# Substitutions in a minibinder against acyl-CoA thioesterase 2

The starting design is a 63-residue minibinder with three helices. It rests the first two against a helix and the neighbouring loops of its target, acyl-CoA thioesterase 2 from Alphaproteobacteria.

Target sequence: MSAIENLLSLLSIEQISENKFKASVREYGWKRVFGGLIVAQSIIASYKTVKDKRLHSLHSYFLRAGDPNITMNYEVNTLRDGRSFAQRIISAYQDNKLIFYMIASFQKKEIGLEHQENMAHKIPDPENLKTELEILDEVFRNSPHNIKDTRQRGRAIEFRPIKPRNIAEPKNEEPSQLMWLKTSHKIDTDLILNQALLAYASDYTILDTALMPHGISIFQRDIQVASLDHSIWYHNSDFDINNWTLYSQKSPNTSGNRGFAMGSLHTQKGNLIATVAQEGMIRYMPTI

Starting binder sequence: MNIYELLFLLAMEVKMFFPNATEEELDQIVADLVEALIERGDIKEKNRKKYESLLRWLIDNVQ

The predicted pose of the binder on its target:
């Protein structure tokens, strides 16, 4: 079973009553529950309580770290069912402890005035960038250690970062980065799954931009990171997560052992499909 | 991708494909992978010990 097939199985959540759901959160290769998985499952649960409307925004808080060995229980409560808009609260529990809390807003499809921020210029073609797996393979080939059976390798979402050098030592940098993303293998998808998988992907590395001005990374031993919140505005639901999406991330602030980052997601043709915001706890503990 | 992200990904690969490696075998794997990074030009020789220590720590401690 590939990583994307495993993720899809986790997104096939079980409905136990009109407003209650449960799911496994044991994702392949993770010791902790990835926040993006909880957001994705919450989107799917909320959609099961709404008719004829599309998710246009969500705002959420990560209240406790999830345990991958415990079933996640989702409860969806109606805040409003209006003619044009509906709102839901999604609460995620493990063993009666509140793990995650989200407000989601849905709107019937409407046509109106349009404007968007343009995609960045001169973006390298994603097919000309090396994948994470290609880079890892090159490193192993330059060593006496070979990996022969790769059937379970890789992640559900493929990311291709865009930098002048694809691998660099951290240095004091502008607090921004760009990456292409798509599903690692083509899947059958629909509006709901597209939005859920985009939300899953949107939690990846966004807080690293808050550390770039300091010449450090969230992947360092002496950095403690935990997402506190996550917000997504879906501006255009006409996209396919199997196709390349450009994720443009930036950070305006690091302070008080927190980092704040924002992101924009564009299709390869340049259509702005979503805006993301996240703050997290970031503690630098350089004494090990 | 920065070098710390690459080391994190390498640690995950080592854990997946060398799950029964002894402590001595892990030390050798780490040394060989860091040498490969130096040969590729991803890191400088002067930082060899730093990145060997970090990669070994990642293999032992992170998920």
């Amino acid at each position: 079973m590939s990583a994307i097939e495993n993720l899809l199985s986790l997104l096939s959540i079980e409905q136990i009553s009109e407003n209650k759901f449960k799911a496994s959160v044991r994702e392949y290769g993770w010791k902790r529950v990835f926040g993006g998985l909880i957001v994705a499952q919450s989107i799917i649960a909320s959609y099961k309580t709404v008719k004829d409307k599309r998710l246009h925004s969500l705002h959420s808080y990560f209240l406790r770290a999830g345990d991958p060995n415990i079933t996640m229980n989702y409860e969806v409560n109606t805040l409003r069912d209006g003619r044009s808009f509906a709102q839901r609260i999604i609460s995620a529990y493990q063993d009666n402890k509140l793990i995650f809390y989200m407000i989601a807003s849905f709107q019937k499809k409407e046509i109106g005035l349009e404007h968007q921020e343009n995609m960045a210029h001169k973006i390298p073609d994603p097919e000309n960038l090396k994948t994470e797996l290609e880079i890892l393979d090159e490193v192993f080939r330059n060593s006496p250690h070979n990996i022969k059976d790769t059937r379970q390798r890789g992640r559900a979402i493929e990311f291709r970062p865009i930098k002048p050098r694809n691998i660099a030592e951290p240095k004091n940098e502008e607090p921004s980065q760009l990456m292409w993303l798509k599903t690692s293998h083509k899947i059958d998808t629909d509006l709901i799954l597209n939005q859920a998988l985009l939300a899953y992907a949107s939690d990846y590395t966004i807080l690293d931009t808050a550390l770039m001005p300091h010449g450090i990374s969230i992947f360092q031993r002496d950095i403690q990171v935990a997402s506190l919140d996550h917000s997504i505005w879906y501006h255009n639901s006409d996209f396919d997560i199997n196709n390349w999406t450009l994720y443009s991330q930036k950070s305006p602030n690091t302070s008080g052992n927190r980092g704040f980052a924002m992101g924009s997601l564009h299709t390869q043709k340049g259509n702005l499909i979503a805006t993301v915001a996240q703050e997290g706890m970031i503690r630098y503990m350089p004494t090990i | 991708m920065n070098i710390y992200e690459l080391l994190f990904l390498l640690a995950m690969e080592v854990k997946m494909f060398f799950p029964n490696a002894t402590e001595e075998e892990l030390d050798q794997i780490v040394a060989d992978l860091v040498e490969a990074l130096i040969e590729r030009g991803d890191i400088k020789e002067k930082n060899r010990k730093k990145y060997e220590s970090l990669l070994r720590w990642l293999i032992d401690n992170v998920q």

The binder's M1, L6, L10, L33 and L37 cover a hydrophobic stripe on the target helix, formed by I135, L136, V139 and F140. Salt bridges join binder E13 to target R153 and binder R40 to target E138. Binder D32 hydrogen-bonds to target H145, and binder F8 lies against target F219. All structures and effects described here are a model's predictions, plausible but untested by experiment.

Round 1. The Y4F variant, modelled with the target, appears to be a far weaker binder than the starting design. Y4, in the binder's first helix, has no stable target contact, yet removing its hydroxyl leaves the model unable to place the binder reliably. The starting contacts do not explain the loss.

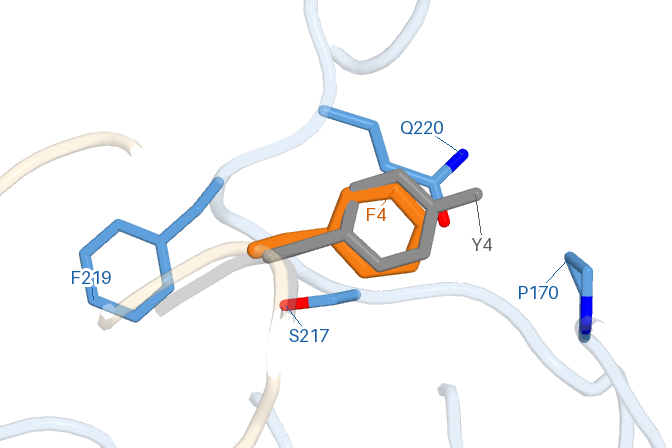
Y4F near target P170, S217, F219 and Q220, with the old side chain in gray, the new one in orange and target residues in blue. The close-ups each come from a single predicted structure, whose polar contacts are dashed; the text goes by what most predictions agree on, which may be fewer bonds.

Round 2. The prediction classes W57Y as strongly affinity-reducing. W57, in the binder's third helix, makes no lasting contact with the target, and the variant has no well-defined binding mode. The larger tryptophan ring may help to support the binder's own fold.

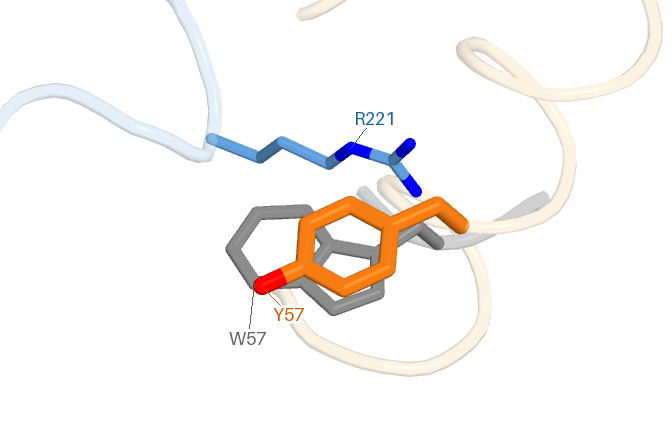
W57Y beside target R221.

Round 3. One would expect E13N+N47F to bind much more weakly than the current lead, still the starting design. Binder E13 lies against target L136 and F140 while pairing with R153, whereas N47, in a binder loop, has no regular partner. The variant cannot be placed with confidence. A short, neutral asparagine cannot keep the salt bridge, which is a plausible cause, but the two substitutions are not tested separately.

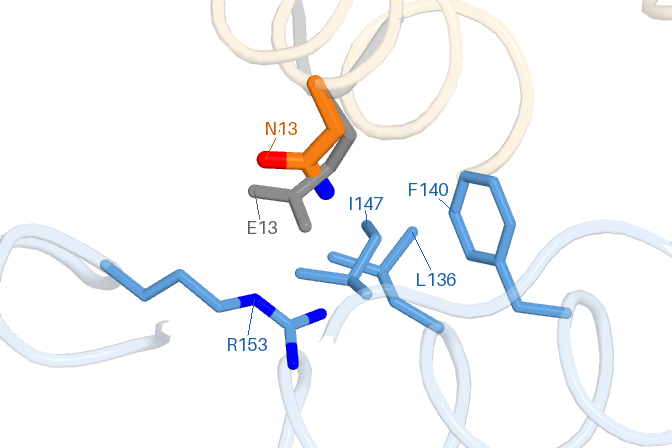
E13N laid onto the earlier design's pose, with target L136, F140, I147 and R153.

Round 4. I3E is predicted to leave the binder far weaker. I3, early in the binder's first helix, has no persistent target contact, and with glutamate there no convincing complex forms. A charge may be poorly tolerated where a hydrophobic side chain sat, although no contact shows this.

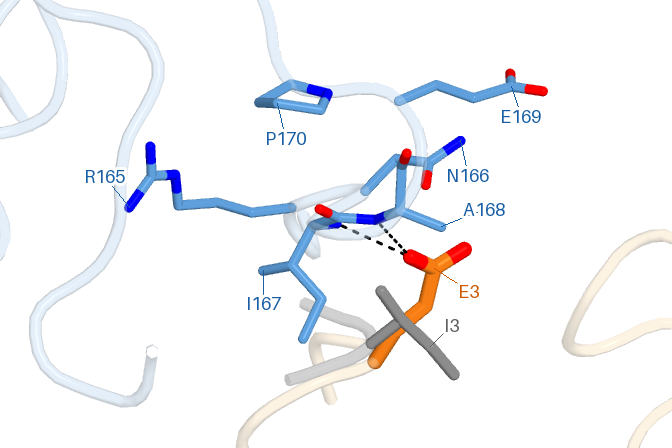
I3E alongside the target loop from R165 to P170.

Round 5. The computed affinity of M1F comes out behind that of the current lead. At the binder's N-terminus, phenylalanine keeps methionine's contacts with target E132 and I135 and adds P161, while binder F18 reaches target H145. Added contacts need not mean a better fit: the rigid ring may suit this site less well than a flexible chain.

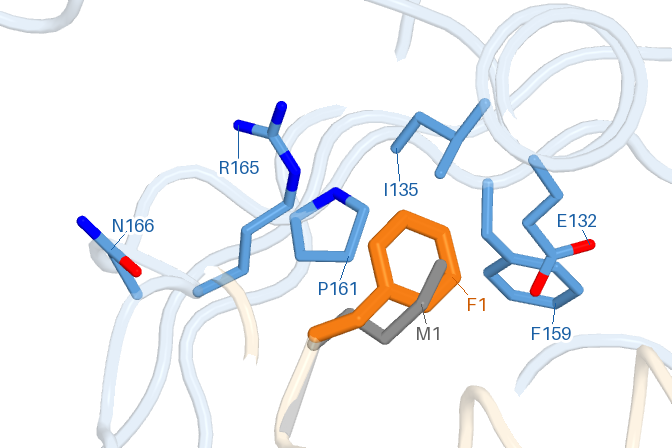
M1F among target E132, I135, F159, P161, R165 and N166.

Round 6. Modelled in the complex, I3M seems a much weaker binder. As with glutamate at this first-helix position, the binder finds no dependable placement. Methionine is uncharged and hydrophobic, so charge alone cannot explain both results. Isoleucine's branched shape may be what matters.

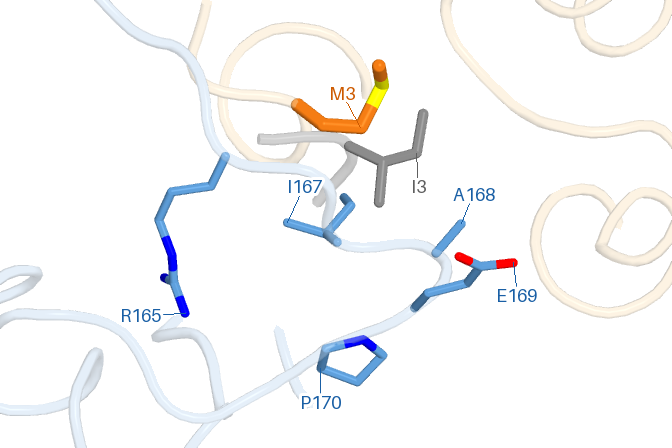
I3M with target R165, I167, A168, E169 and P170.

Round 7. L54R is classed as affinity-enhancing in the model. Leucine at this position in the binder's third helix has no stable target contact. Arginine hydrogen-bonds to the backbone of target F219 and lies along Q220 and R221, probably because its long chain carries hydrogen-bond donors as far as that loop. Elsewhere, binder F8 meets target W30, binder M12 meets target G29, and binder K50 forms a salt bridge with target E169. This variant becomes the current lead.

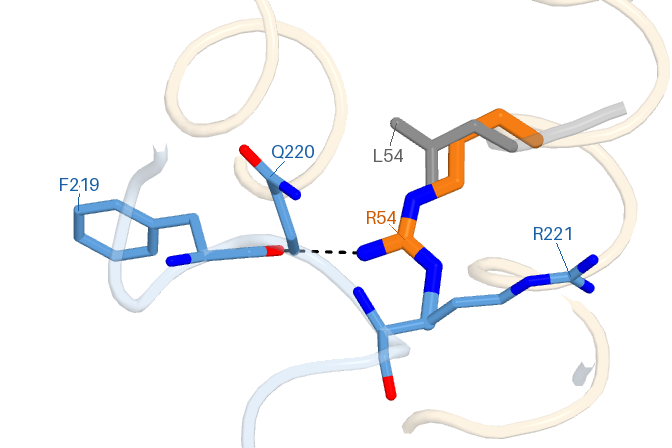
L54R beside target F219, Q220 and R221.

Round 8. Compared with the current lead, L33M+A36R would be expected to bind far more weakly. Both positions are in the binder's second helix, where L33 rests on target F140 and A36 fits against target V139 and N142. The variant has no reliable bound arrangement. Arginine may crowd a space suited to alanine, or methionine may fit the aromatic ring poorly; the pair leaves this unresolved.

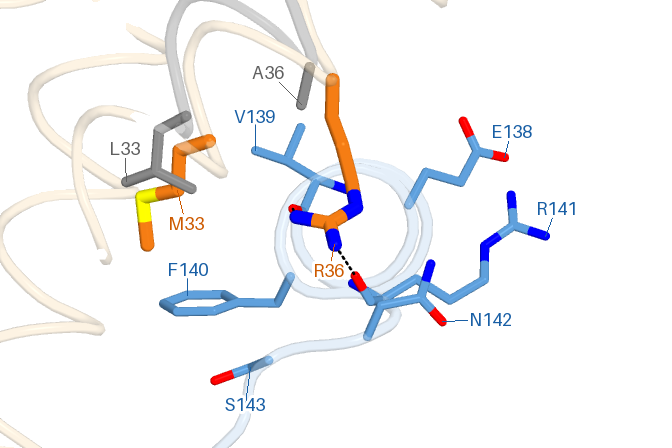
L33M+A36R facing target residues E138 to S143.

Round 9. E39K+R56K leaves the binder stronger, by prediction. Binder position 39, in the second helix, only grazes target N142 before and after, and position 56, in the third, has no lasting target contact in either form. Binder Y51 even loses a hydrogen bond to target E169. The contacts do not account for the gain, and neither substitution can be credited alone. Both join L54R in the current lead.

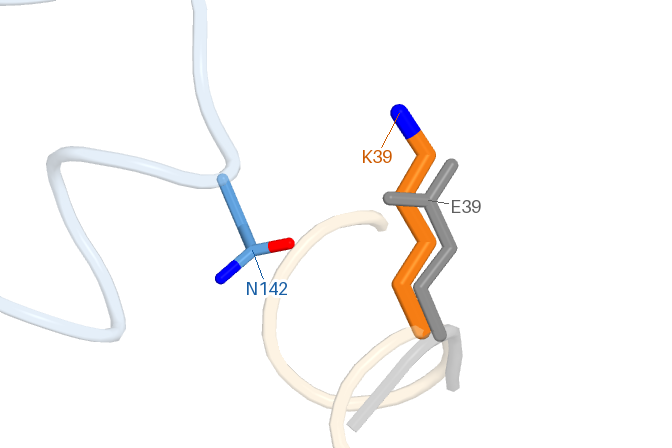
E39K near target N142.

Round 10. Set against the current lead, the predicted affinity of A36N falls behind. The binder's alanine nestles against target V139 and N142, and asparagine exchanges that packing for a hydrogen bond to the V139 backbone. The backbone of binder D60 gains a hydrogen bond to target K31, while binder F17 loses touch with target D149. A small side chain seems to suit position 36, which is also consistent with round 8.

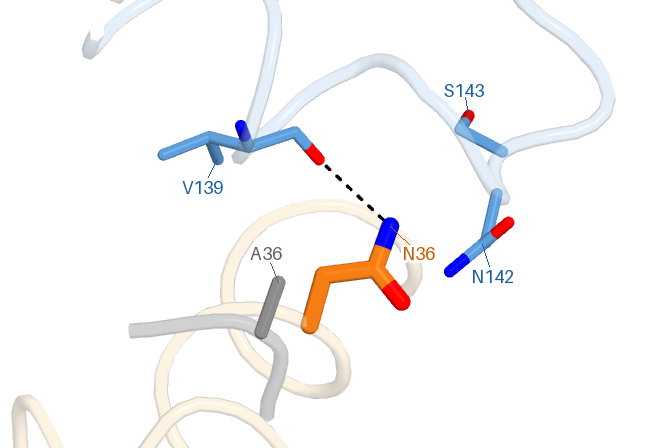
A36N with target V139, N142 and S143.

Round 11. The modelled Y4N+Q28H variant looks a far weaker binder. In the current lead, binder Y4 lies against target P170, F219 and Q220, while Q28, in the binder's second helix, only brushes target H145. The variant settles into no trustworthy pose. Loss of the tyrosine is the likelier cause, given the sensitivity seen in round 1, but Q28H may contribute.

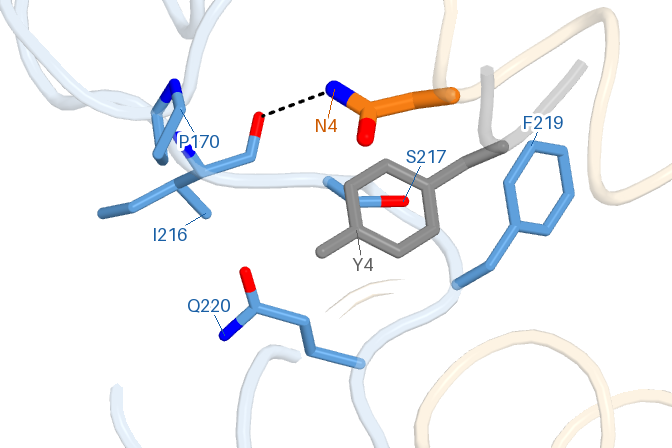
Y4N among target P170, I216, S217, F219 and Q220.

Round 12. The prediction classes E52Q as essentially affinity-neutral. Neither side chain at this third-helix position engages the target, so its charge probably matters little. Binder N2 gains contact with target P170 and the backbone of binder D60 bonds to target K31, while binder L6 leaves target I135. The substitution is not carried forward.

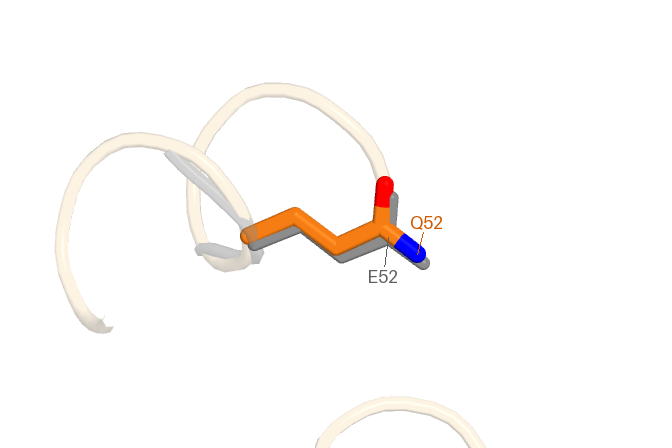
E52Q, with no target residue close enough to be drawn.

Round 13. One would expect L58H to bind more tightly than the current lead. In the binder's third helix, leucine rests against target W30; histidine, with its polar ring, instead hydrogen-bonds to the backbone of target F219. The binder's N-terminal contacts also change. Its M1 meets target I167, its N2 meets target P170, and its I3 forms a backbone-to-backbone hydrogen bond with target A168. In exchange, binder M1 and L6 leave target E132 and I135, respectively, and binder E5 loses a salt bridge to target R155. The gain may reflect both the new bond at position 58 and this shift toward the target's loop. L58H joins the current lead.

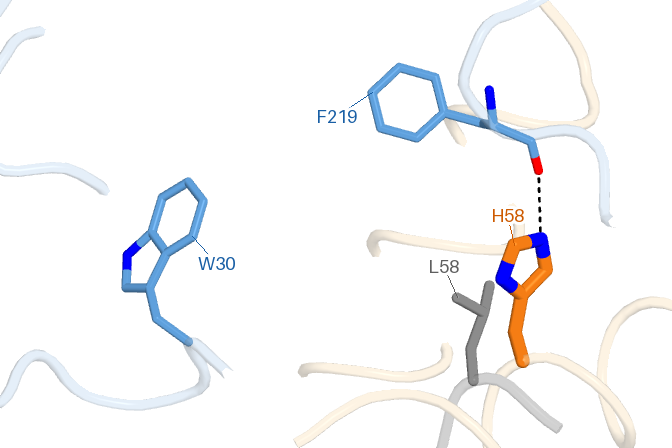
L58H with target W30 and F219.

Round 14. The computed affinity of E5F+H58M comes out far behind the current lead's. E5, in the binder's first helix, touches target F219 and sits near the like charge of target E132. Phenylalanine removes that charge and contacts target R155, Y204 and F219. Methionine at binder position 58 lies against target W30 and F219 but cannot keep histidine's hydrogen bond. Binder F8 and M12 gain target W30 and Y28, respectively, yet the N-terminal contacts acquired in round 13 disappear. Extra hydrophobic packing apparently fails to repay these losses, although the effect cannot be assigned to either substitution alone.

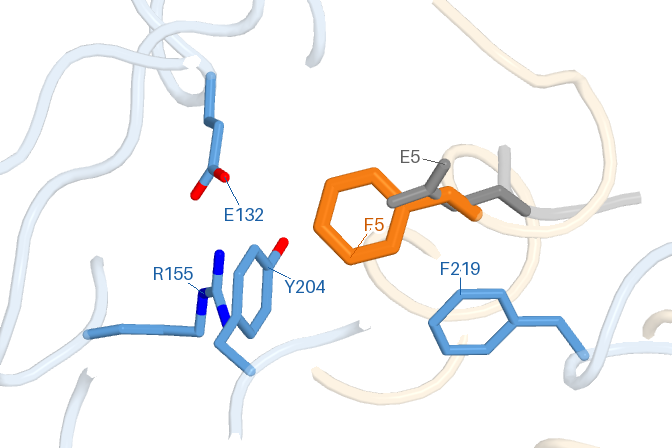
E5F among target E132, R155, Y204 and F219.

The best design overall is that of round 13, carrying E39K+L54R+R56K+L58H. Its interface is modelled with confidence, and it is predicted to bind far more strongly than the starting design.

Final binder sequence: MNIYELLFLLAMEVKMFFPNATEEELDQIVADLVEALIKRGDIKEKNRKKYESRLKWHIDNVQ

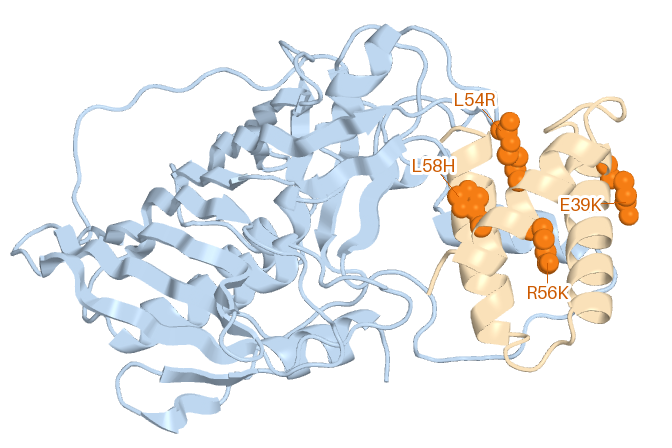
The whole final complex, with the target in pale blue, the binder in pale orange and side chains that differ from the start as orange spheres.

Against this target, the predictions favor a hydrophobic centre with polar anchors around it. Leucines at binder positions 9, 10, 33 and 37 cover target L136, V139 and F140, with a small alanine at binder position 36. Around them, binder E13, R40 and K50 offer opposite charges to target R153, E138 and E169, respectively, and binder D32 hydrogen-bonds to target H145. Isoleucine and tyrosine are favored at binder positions 3 and 4, which in the final complex hold the target loop from I167 to P170.

In the binder's third helix, the predictions prefer arginine at 54 and histidine at 58 to leucine. Each bonds to the backbone of target F219 when introduced, although only H58 does so in the final design, where binder R54 sits near the like charge of target R221. The predictions disfavor replacing binder I3 or Y4, even conservatively, enlarging A36, and putting phenylalanine at position 1. With less certainty, because the evidence comes from paired substitutions, they also argue against giving up the binder's E13 salt bridge or trading its H58 hydrogen bond for more hydrophobic contact.